# Mutational analysis of a nanobody against a putative regulator from Donghicola

Target, a putative regulator from Donghicola: MARLLLCDDDPMYSLALSALLGDWGHSVKTTETAQEALDHLASHTVDLAILDVVMPGGGGVSLLHQIKDLYPNLPTIVCTGRDFLFETPLMEIGMEKADEKIKKTIDPADLLAVINRLLKQAKKVG

Starting nanobody (VHH): QVQLVESGGGLVQTGDSLRLSCAASGRTSRIYVMGWFRQAPGKERELVAAIFTSSGVTYYADFAKGRFTISRDNAKNMLYLRMSSLKPEDTAVYYCAAGRGLYGFTKPEGYDYWGQGTQVTVSS

Folding the sequences together gives this model.
């Protein structure tokens, strides 16, 4: 059981992913904006965050940097639904701070493995 | 590696009910979403309903809400679509689909395996 934060403005992907994560035994808070995500982090314990990289500077990349500044030990996964977001060098540099980068098309079993690995690594630090 | 076989289509009257079935076989352990799609002549294939295989959470297209029910038999690898209050505009070939991922489940591109389709015809 881990307390997960999902920040993604795609309601269909949020529905699907939160249903899967809940079935795996995690508690999931979904947020649609960076501000909602930061507000939740300020008042609740979160064990891992999953952030959609929708727009550089205005979305998931900016949120990633703020989270790492405020919560440097919080494992953070960034995800995207389209390869065009990974096609620029600026996006690759902006996502360097993430503990893991995935495509939303990832096999769910592989996503579970990434989450479990990051949660185990965080327990060793904390 | 997954085969899907639909059954239960046919000719019915406006207002009737009909239950479609889809038998899934093969390597189904990596199927995370199943859905029903339909395609009327000259139109694109569109989602009717989807169900996530582990959680049982469902999603319905607007036209299906309140009239159609998607369900799954966990033990038998069977997917069902119960359609009630059928209208002539529901006339289409109905397809069972299965996907290995969660992203894009409202679109045909989000699904990896498809059945052959079963015709549903609703007369006035």
């Amino acid at each position: 059981m881990a307390r997960l934060l999902l920040c993604d403005d795609d309601p269909m992907y949020s529905l699907a992913l939160s249903a899967l994560l809940g079935d795996w035994g995690h508690s999931v808070k979904t947020t649609e904006t960076a501000q909602e995500a930061l507000d939740h982090l300020a008042s609740h314990t979160v064990d891992l965050a999953i952030l959609d990289v929708v727009m550089p500077g205005g979305g998931g990349v900016s949120l990633l940097h703020q989270i790492k500044d405020l919560y440097p030990n919080l494992p953070t996964i960034v995800c995207t639904g389209r390869d065009f977001l990974f096609e620029t060098p600026l996006m690759e540099i902006g996502m360097e701070k993430a503990d893991e980068k995935i495509k939303k098309t990832i096999d769910p079993a592989d996503l579970l493995a990434v989450i479990n690995r990051l949660l185990k690594q965080a327990k060793k630090v904390g | 590696q997954v085969q899907l076989v639909e059954s239960g289509g046919g000719l019915v009257q406006t207002g009737d009910s009909l239950r479609l079935s889809c038998a899934a076989s093969g390597r189904t352990s990596r199927i995370y979403v199943m859905g029903w799609f339909r395609q009327a002549p000259g139109k694109e294939r569109e989602l009717v309903a989807a169900i996530f295989t582990s959680s049982g959470v469902t999603y319905y297209a607007d036209f299906a809400k309140g009239r159609f029910t998607i369900s799954r038999d966990n033990a038998k690898n069977m997917l069902y679509l119960r359609m009630s209050s059928l209208k002539p505009e529901d006339t289409a070939v109905y397809y069972c689909a299965a996907g290995r991922g969660l992203y894009g489940f409202t679109k045909p591109e989000g699904y990896d395996y498809w059945g052959q389709g079963t015709q549903v015809t609703v007369s006035s």

The site centers on a target helix bearing M12, Y13, L15, A16, A19, L20 and D23, flanked by the loop around target G81 and the segment from target K104 to D110. The nanobody engages it with all three binding loops, CDR1 to CDR3. All structures and binding outcomes here are predictions from a modeled interface, not measurements.

Numbering runs sequentially along each chain, and residues belong to the binder unless marked as the target's. Each variant derives from the working design, the best sequence so far.

## 1. F52I, S54N, Y103A

Combining F52I and S54N in CDR2 with Y103A in CDR3 sharply decreases predicted affinity. Originally, F52 rests on target A16, S54 hydrogen-bonds to target D23, and Y103 lies against target Y13, G81, K104 and T105. The variant has no reliable bound structure. Losing the tyrosine ring is a plausible cause, but the three effects cannot be separated.

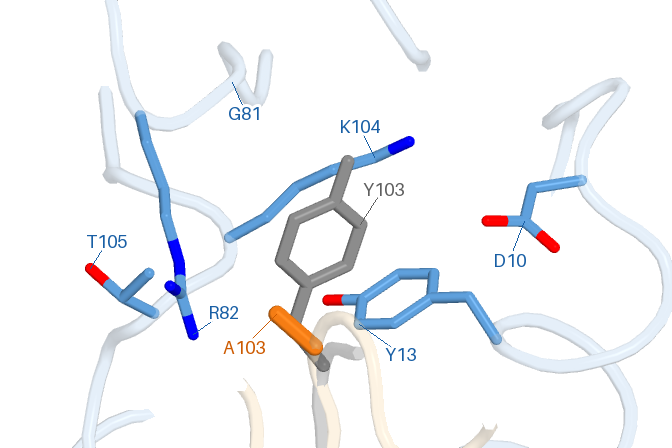
Y103A, with the old side chain gray, the new one orange, and target residues including Y13, G81, K104 and T105 blue. These views use one predicted model apiece and draw its polar contacts as dashes; a bond that most other predictions lack is treated as absent in the text.

## 2. R30N, Y32K, F105Y

With R30N and Y32K in CDR1 and F105Y in CDR3, the nanobody is predicted to bind far more weakly. The mutations remove the charge paired with target D107, replace the ring on target P108, and add a hydroxyl to the ring touching nonpolar target M12 and A16. Any could contribute, and the new side chains cannot be placed confidently.

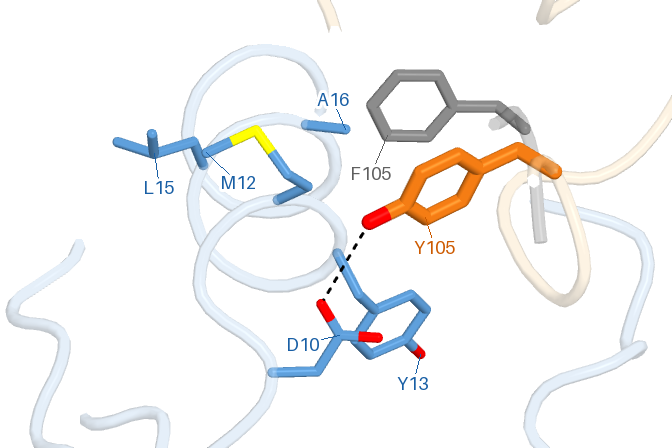
F105Y with target M12, Y13, L15 and A16.

## 3. Y32F

Y32F alone decreases predicted affinity. Phenylalanine retains the contact with target P108 and also reaches target L20, so lost packing does not explain the result. The tyrosine hydroxyl appears to matter, and the starting sequence remains the working design.

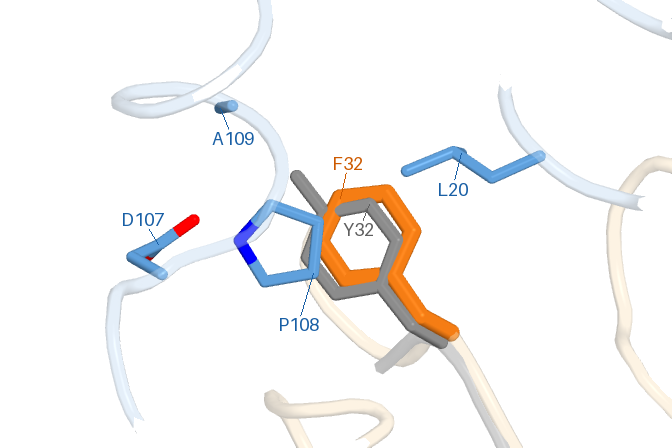
Y32F with target L20, D107 and P108.

## 4. F52L, S55R, G104D

Predicted affinity increases with F52L and S55R in CDR2 and G104D in CDR3. L52 keeps the contact with target A16. R55 stays against target A19 and adds a salt bridge to target D23, while D104 pairs with target R82 where glycine had no steady partner.

Elsewhere, Y32 gains contact with target W24 and a hydrogen bond to target D107, L102 reaches target Y13, and V57 leaves target A19. Charge complementarity may explain the gain, although no mutation is isolated. All three enter the working design.

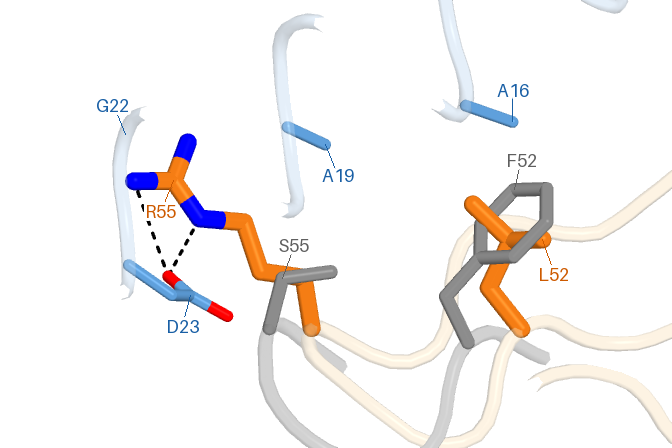
S55R and F52L with target A16, A19, G22 and D23.

## 5. Y32H, F105I

The Y32H, F105I variant is predicted to bind more weakly. Y32 now touches target L20, W24, D107 and P108, whereas histidine keeps only the proline contact and loses the hydrogen bond. Isoleucine merely grazes target A16, where F105 covers both it and target M12. Both smaller side chains seem to fill their sites less well.

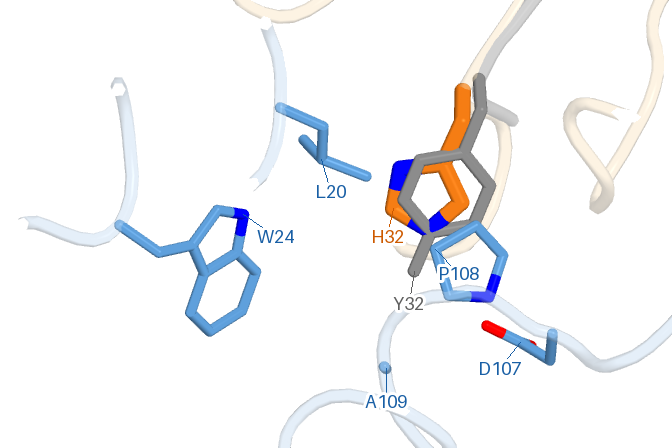
Y32H with target L20, W24, D107 and P108.

## 6. R55G

R55G leaves predicted affinity essentially unchanged. Glycine gives up the packing against target A19 and the salt bridge to target D23, which it only brushes. That bridge therefore seems dispensable and is unlikely to explain variant 4 alone. The working design keeps R55.

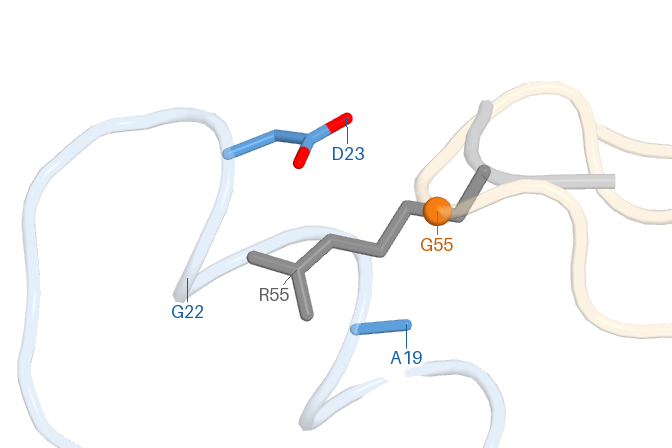
R55G with target A19, G22 and D23.

## 7. Y32H, S54D, Y103R

Together, Y32H, S54D and Y103R cause a large decrease in predicted affinity, and no dependable complex emerges. Two well-packed tyrosines are replaced, and the serine bonded to target D23 becomes an acid. Repulsion is conceivable there, and between R103 and target R82 and K104, but remains an inference.

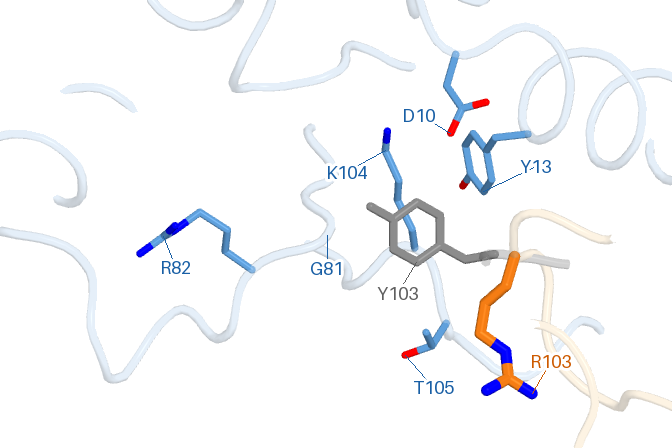
Y103R with target Y13, G81, R82 and K104.

## 8. Y32N, R55L

Y32N with R55L is predicted to bind much more weakly. Asparagine scarcely reaches target L20 and P108 and lacks the hydrogen bond to target D107. L55 still lies against target A19 and D23, but the salt bridge disappears, as does the neighboring S54 hydrogen bond. Since position 55 tolerates glycine, Y32N is the likelier cause.

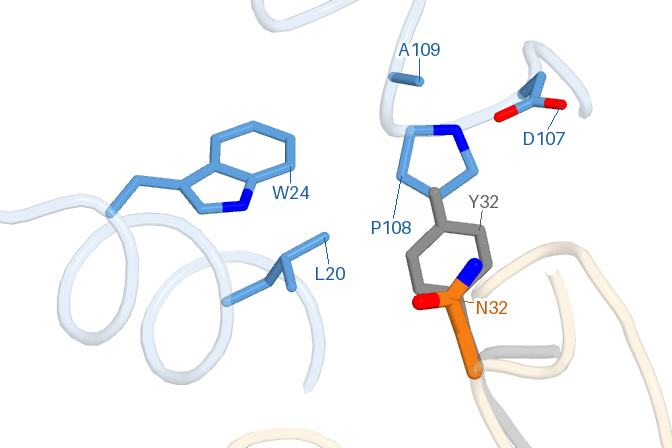
Y32N with target L20, W24, D107 and P108.

## 9. L52R

Predicted affinity decreases steeply with L52R alone. Leucine sits on the methyl group of target A16, whereas the arginine variant cannot be positioned reliably. This nonpolar patch probably cannot accommodate a long, charged side chain.

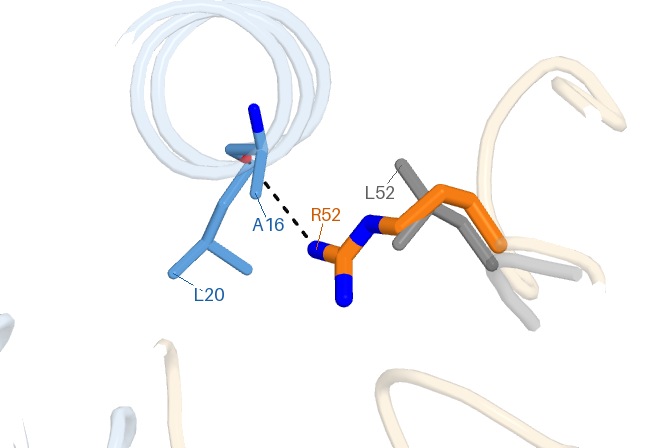
L52R with target A16 and L20.

## 10. Y103G

Y103G greatly decreases predicted affinity. It deletes the side chain lying against target Y13, G81, R82, K104 and T105, leaving no credible bound arrangement. The ring appears to be an anchor, consistent with variants 1 and 7, though glycine may also loosen CDR3.

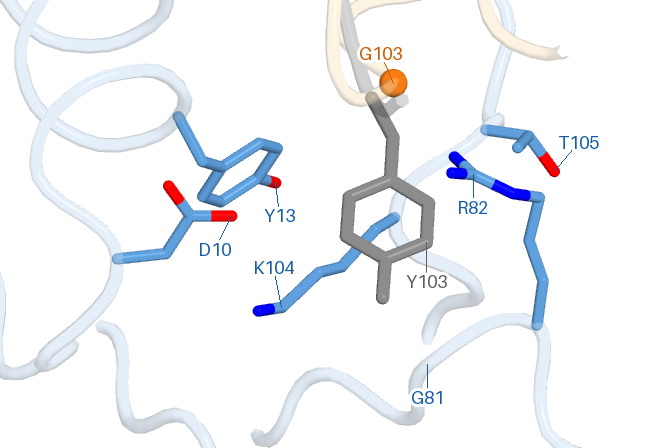
Y103G with target Y13, G81, R82, K104 and T105.

## 11. R30Q, G101F, G110L

A variant carrying R30Q and the CDR3 mutations G101F and G110L is predicted to bind far more weakly. Glutamine cannot reproduce the R30 salt bridges to target D107 and D110. G101 skims target I106 and P108, and G110 skims target R82, so bulky replacements might crowd the interface or distort the loop. With no trustworthy structure, the cause stays unresolved.

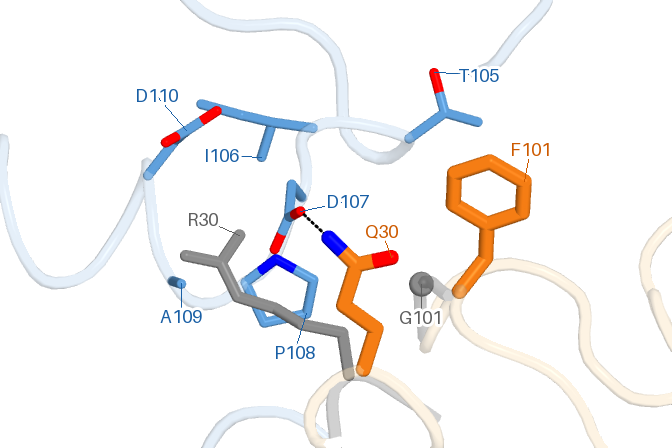
R30Q and G101F with target I106, D107, P108 and D110.

## 12. Y103F

Y103F is predicted to bind about as tightly as the working design. Phenylalanine touches the same target residues as tyrosine, suggesting that the ring suffices here, unlike at position 32. Y103 is retained.

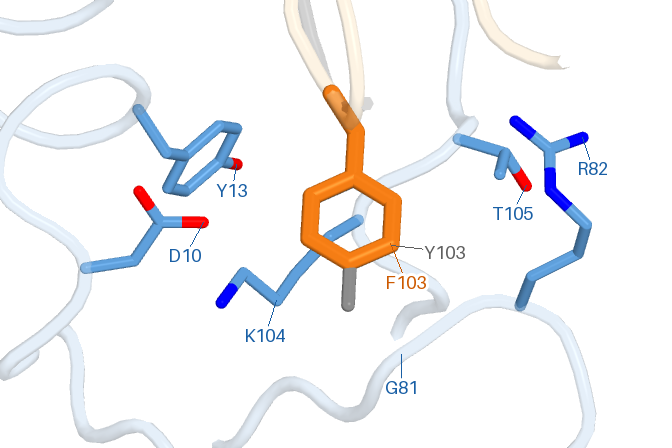
Y103F with target Y13, G81, R82, K104 and T105.

## 13. E109R

The CDR3 charge reversal E109R has little effect on predicted affinity. The backbone hydrogen bond to target R82 survives. Arginine gains a salt bridge to target D83 but also lies against the like-charged target R82, and these effects may cancel. E109 stays.

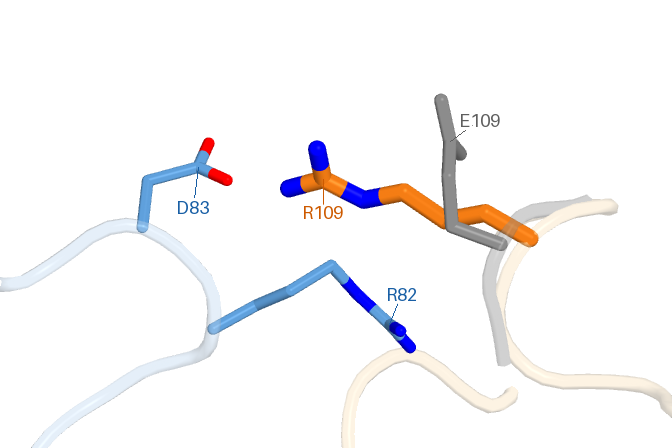
E109R with target R82 and D83.

## 14. R55K, R100K

Predicted affinity holds steady with R55K and the CDR3 mutation R100K. K55 rests on target A19 and D23 without a salt bridge, and K100 trades a bridge to target D107 for glancing contact. D104 also comes near the like-charged target D10. Neither lost bridge appears essential, and the variant is not adopted.

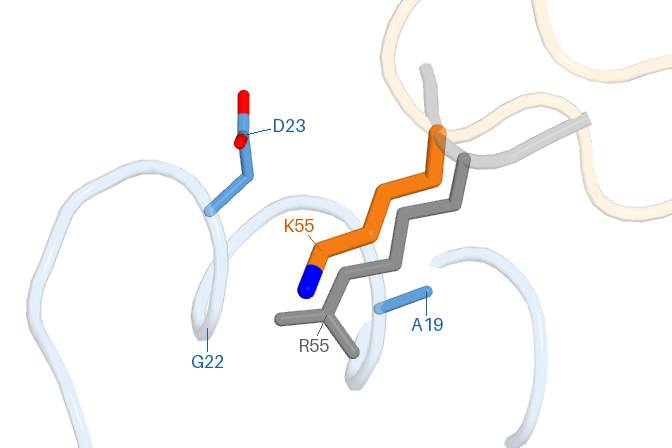
R55K with target A19, G22 and D23.

## 15. S54A, R55G, R100K

S54A, R55G and R100K together leave predicted affinity about the same. A54 exchanges a hydrogen bond for packing against target A19, L20 and D23, while G55 makes a backbone hydrogen bond to that aspartate. Both arginine salt bridges disappear, and Y32 loses its contact with target W24 and its hydrogen bond to target D107. The alanine packing may compensate. The working design is unchanged.

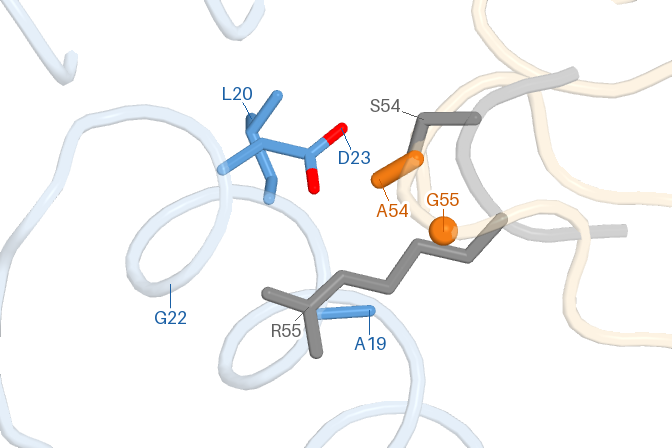
S54A and R55G with target A19, L20 and D23.

## 16. L52Y, E109W

Pairing L52Y with E109W produces a large decrease in predicted affinity. Tyrosine still contacts target A16, while tryptophan loses the backbone hydrogen bond to target R82 and hardly meets it. These modest contact changes do not fully explain the drop, though a poorly accommodated hydroxyl or bulky indole could contribute.

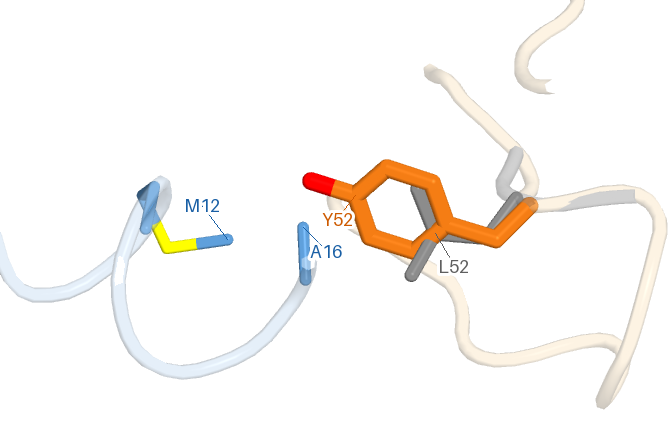
L52Y with target M12 and A16.

## 17. S54A, F105W

With S54A and F105W, the nanobody is predicted to bind more tightly. Tryptophan preserves the packing on target M12 and A16, and its indole NH allows a hydrogen bond to the target M12 backbone. A54 gives up the bond to target D23 and settles against target A19 and L20. Y32 loses packing with target W24, and R55 with target D23. The new hydrogen bond is a plausible source of the gain, but neither mutation is tested alone. Both are carried forward.

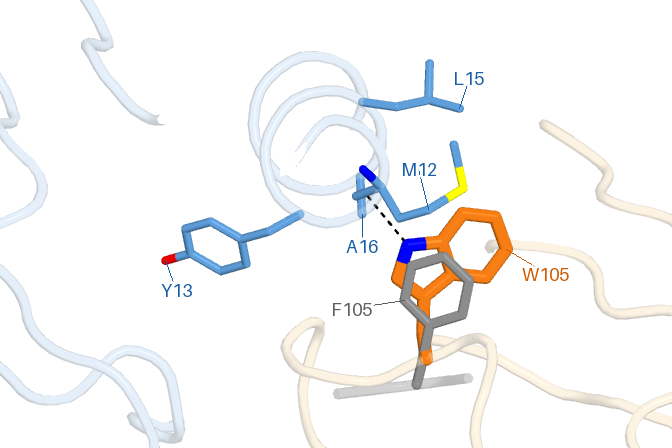
F105W with target M12, Y13, L15 and A16.

## 18. V57I

V57I in CDR2 increases predicted affinity. Both side chains contact target L15, and the extra carbon may improve this hydrophobic fit. Indirect effects are also possible: Y32 regains packing against target W24 and D107, while R55 loses its contact and hydrogen bond with target G22. The mutation is kept.

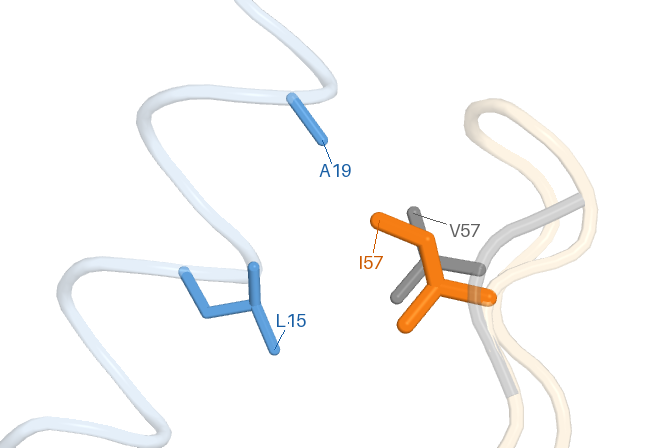
V57I with target L15 and A19.

## Final design and interface preferences

Variant 18 is the best overall, carrying F52L, S54A, S55R, V57I, G104D and F105W. Its interface is modeled with confidence, and it is predicted to bind far more tightly than the starting nanobody.

Final sequence: QVQLVESGGGLVQTGDSLRLSCAASGRTSRIYVMGWFRQAPGKERELVAAILTARGITYYADFAKGRFTISRDNAKNMLYLRMSSLKPEDTAVYYCAAGRGLYDWTKPEGYDYWGQGTQVTVSS

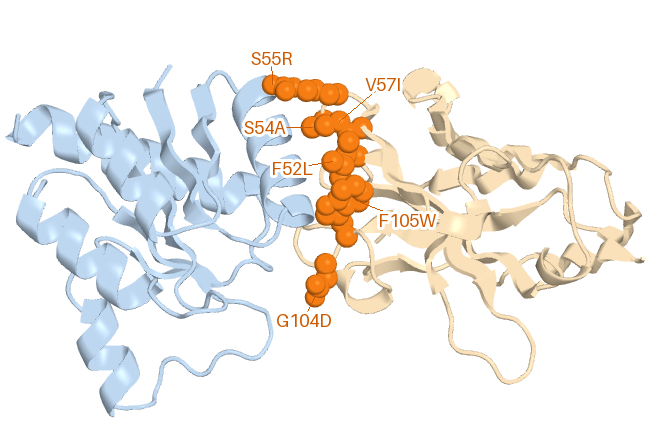
The final complex, with the target pale blue, the binder pale orange, and side chains that differ from the start as orange spheres.

The predictions favor aromatic anchors at binder positions 32 and 103. Position 32 prefers tyrosine beside target D107 and P108, while position 103 accepts tyrosine or phenylalanine between target Y13 and the adjacent loops. Along the target helix, they favor a largely nonpolar surface of L52, A54, I57 and W105, the last also donating a hydrogen bond. Y59, L102 and T106 complete this surface but are never varied.

At the rim, the best model pairs R30 with target D107 and D104 with target R82, although neither pairing is tested alone. The charges at positions 55 and 109 appear to matter little. The predictions argue against shrinking either aromatic anchor or placing arginine at position 52. Less certainly, because the evidence comes from combined mutations, they disfavor tyrosine at 52, acid at 54, loss of the positive charge at 30, and bulky hydrophobic residues at 101, 109 and 110.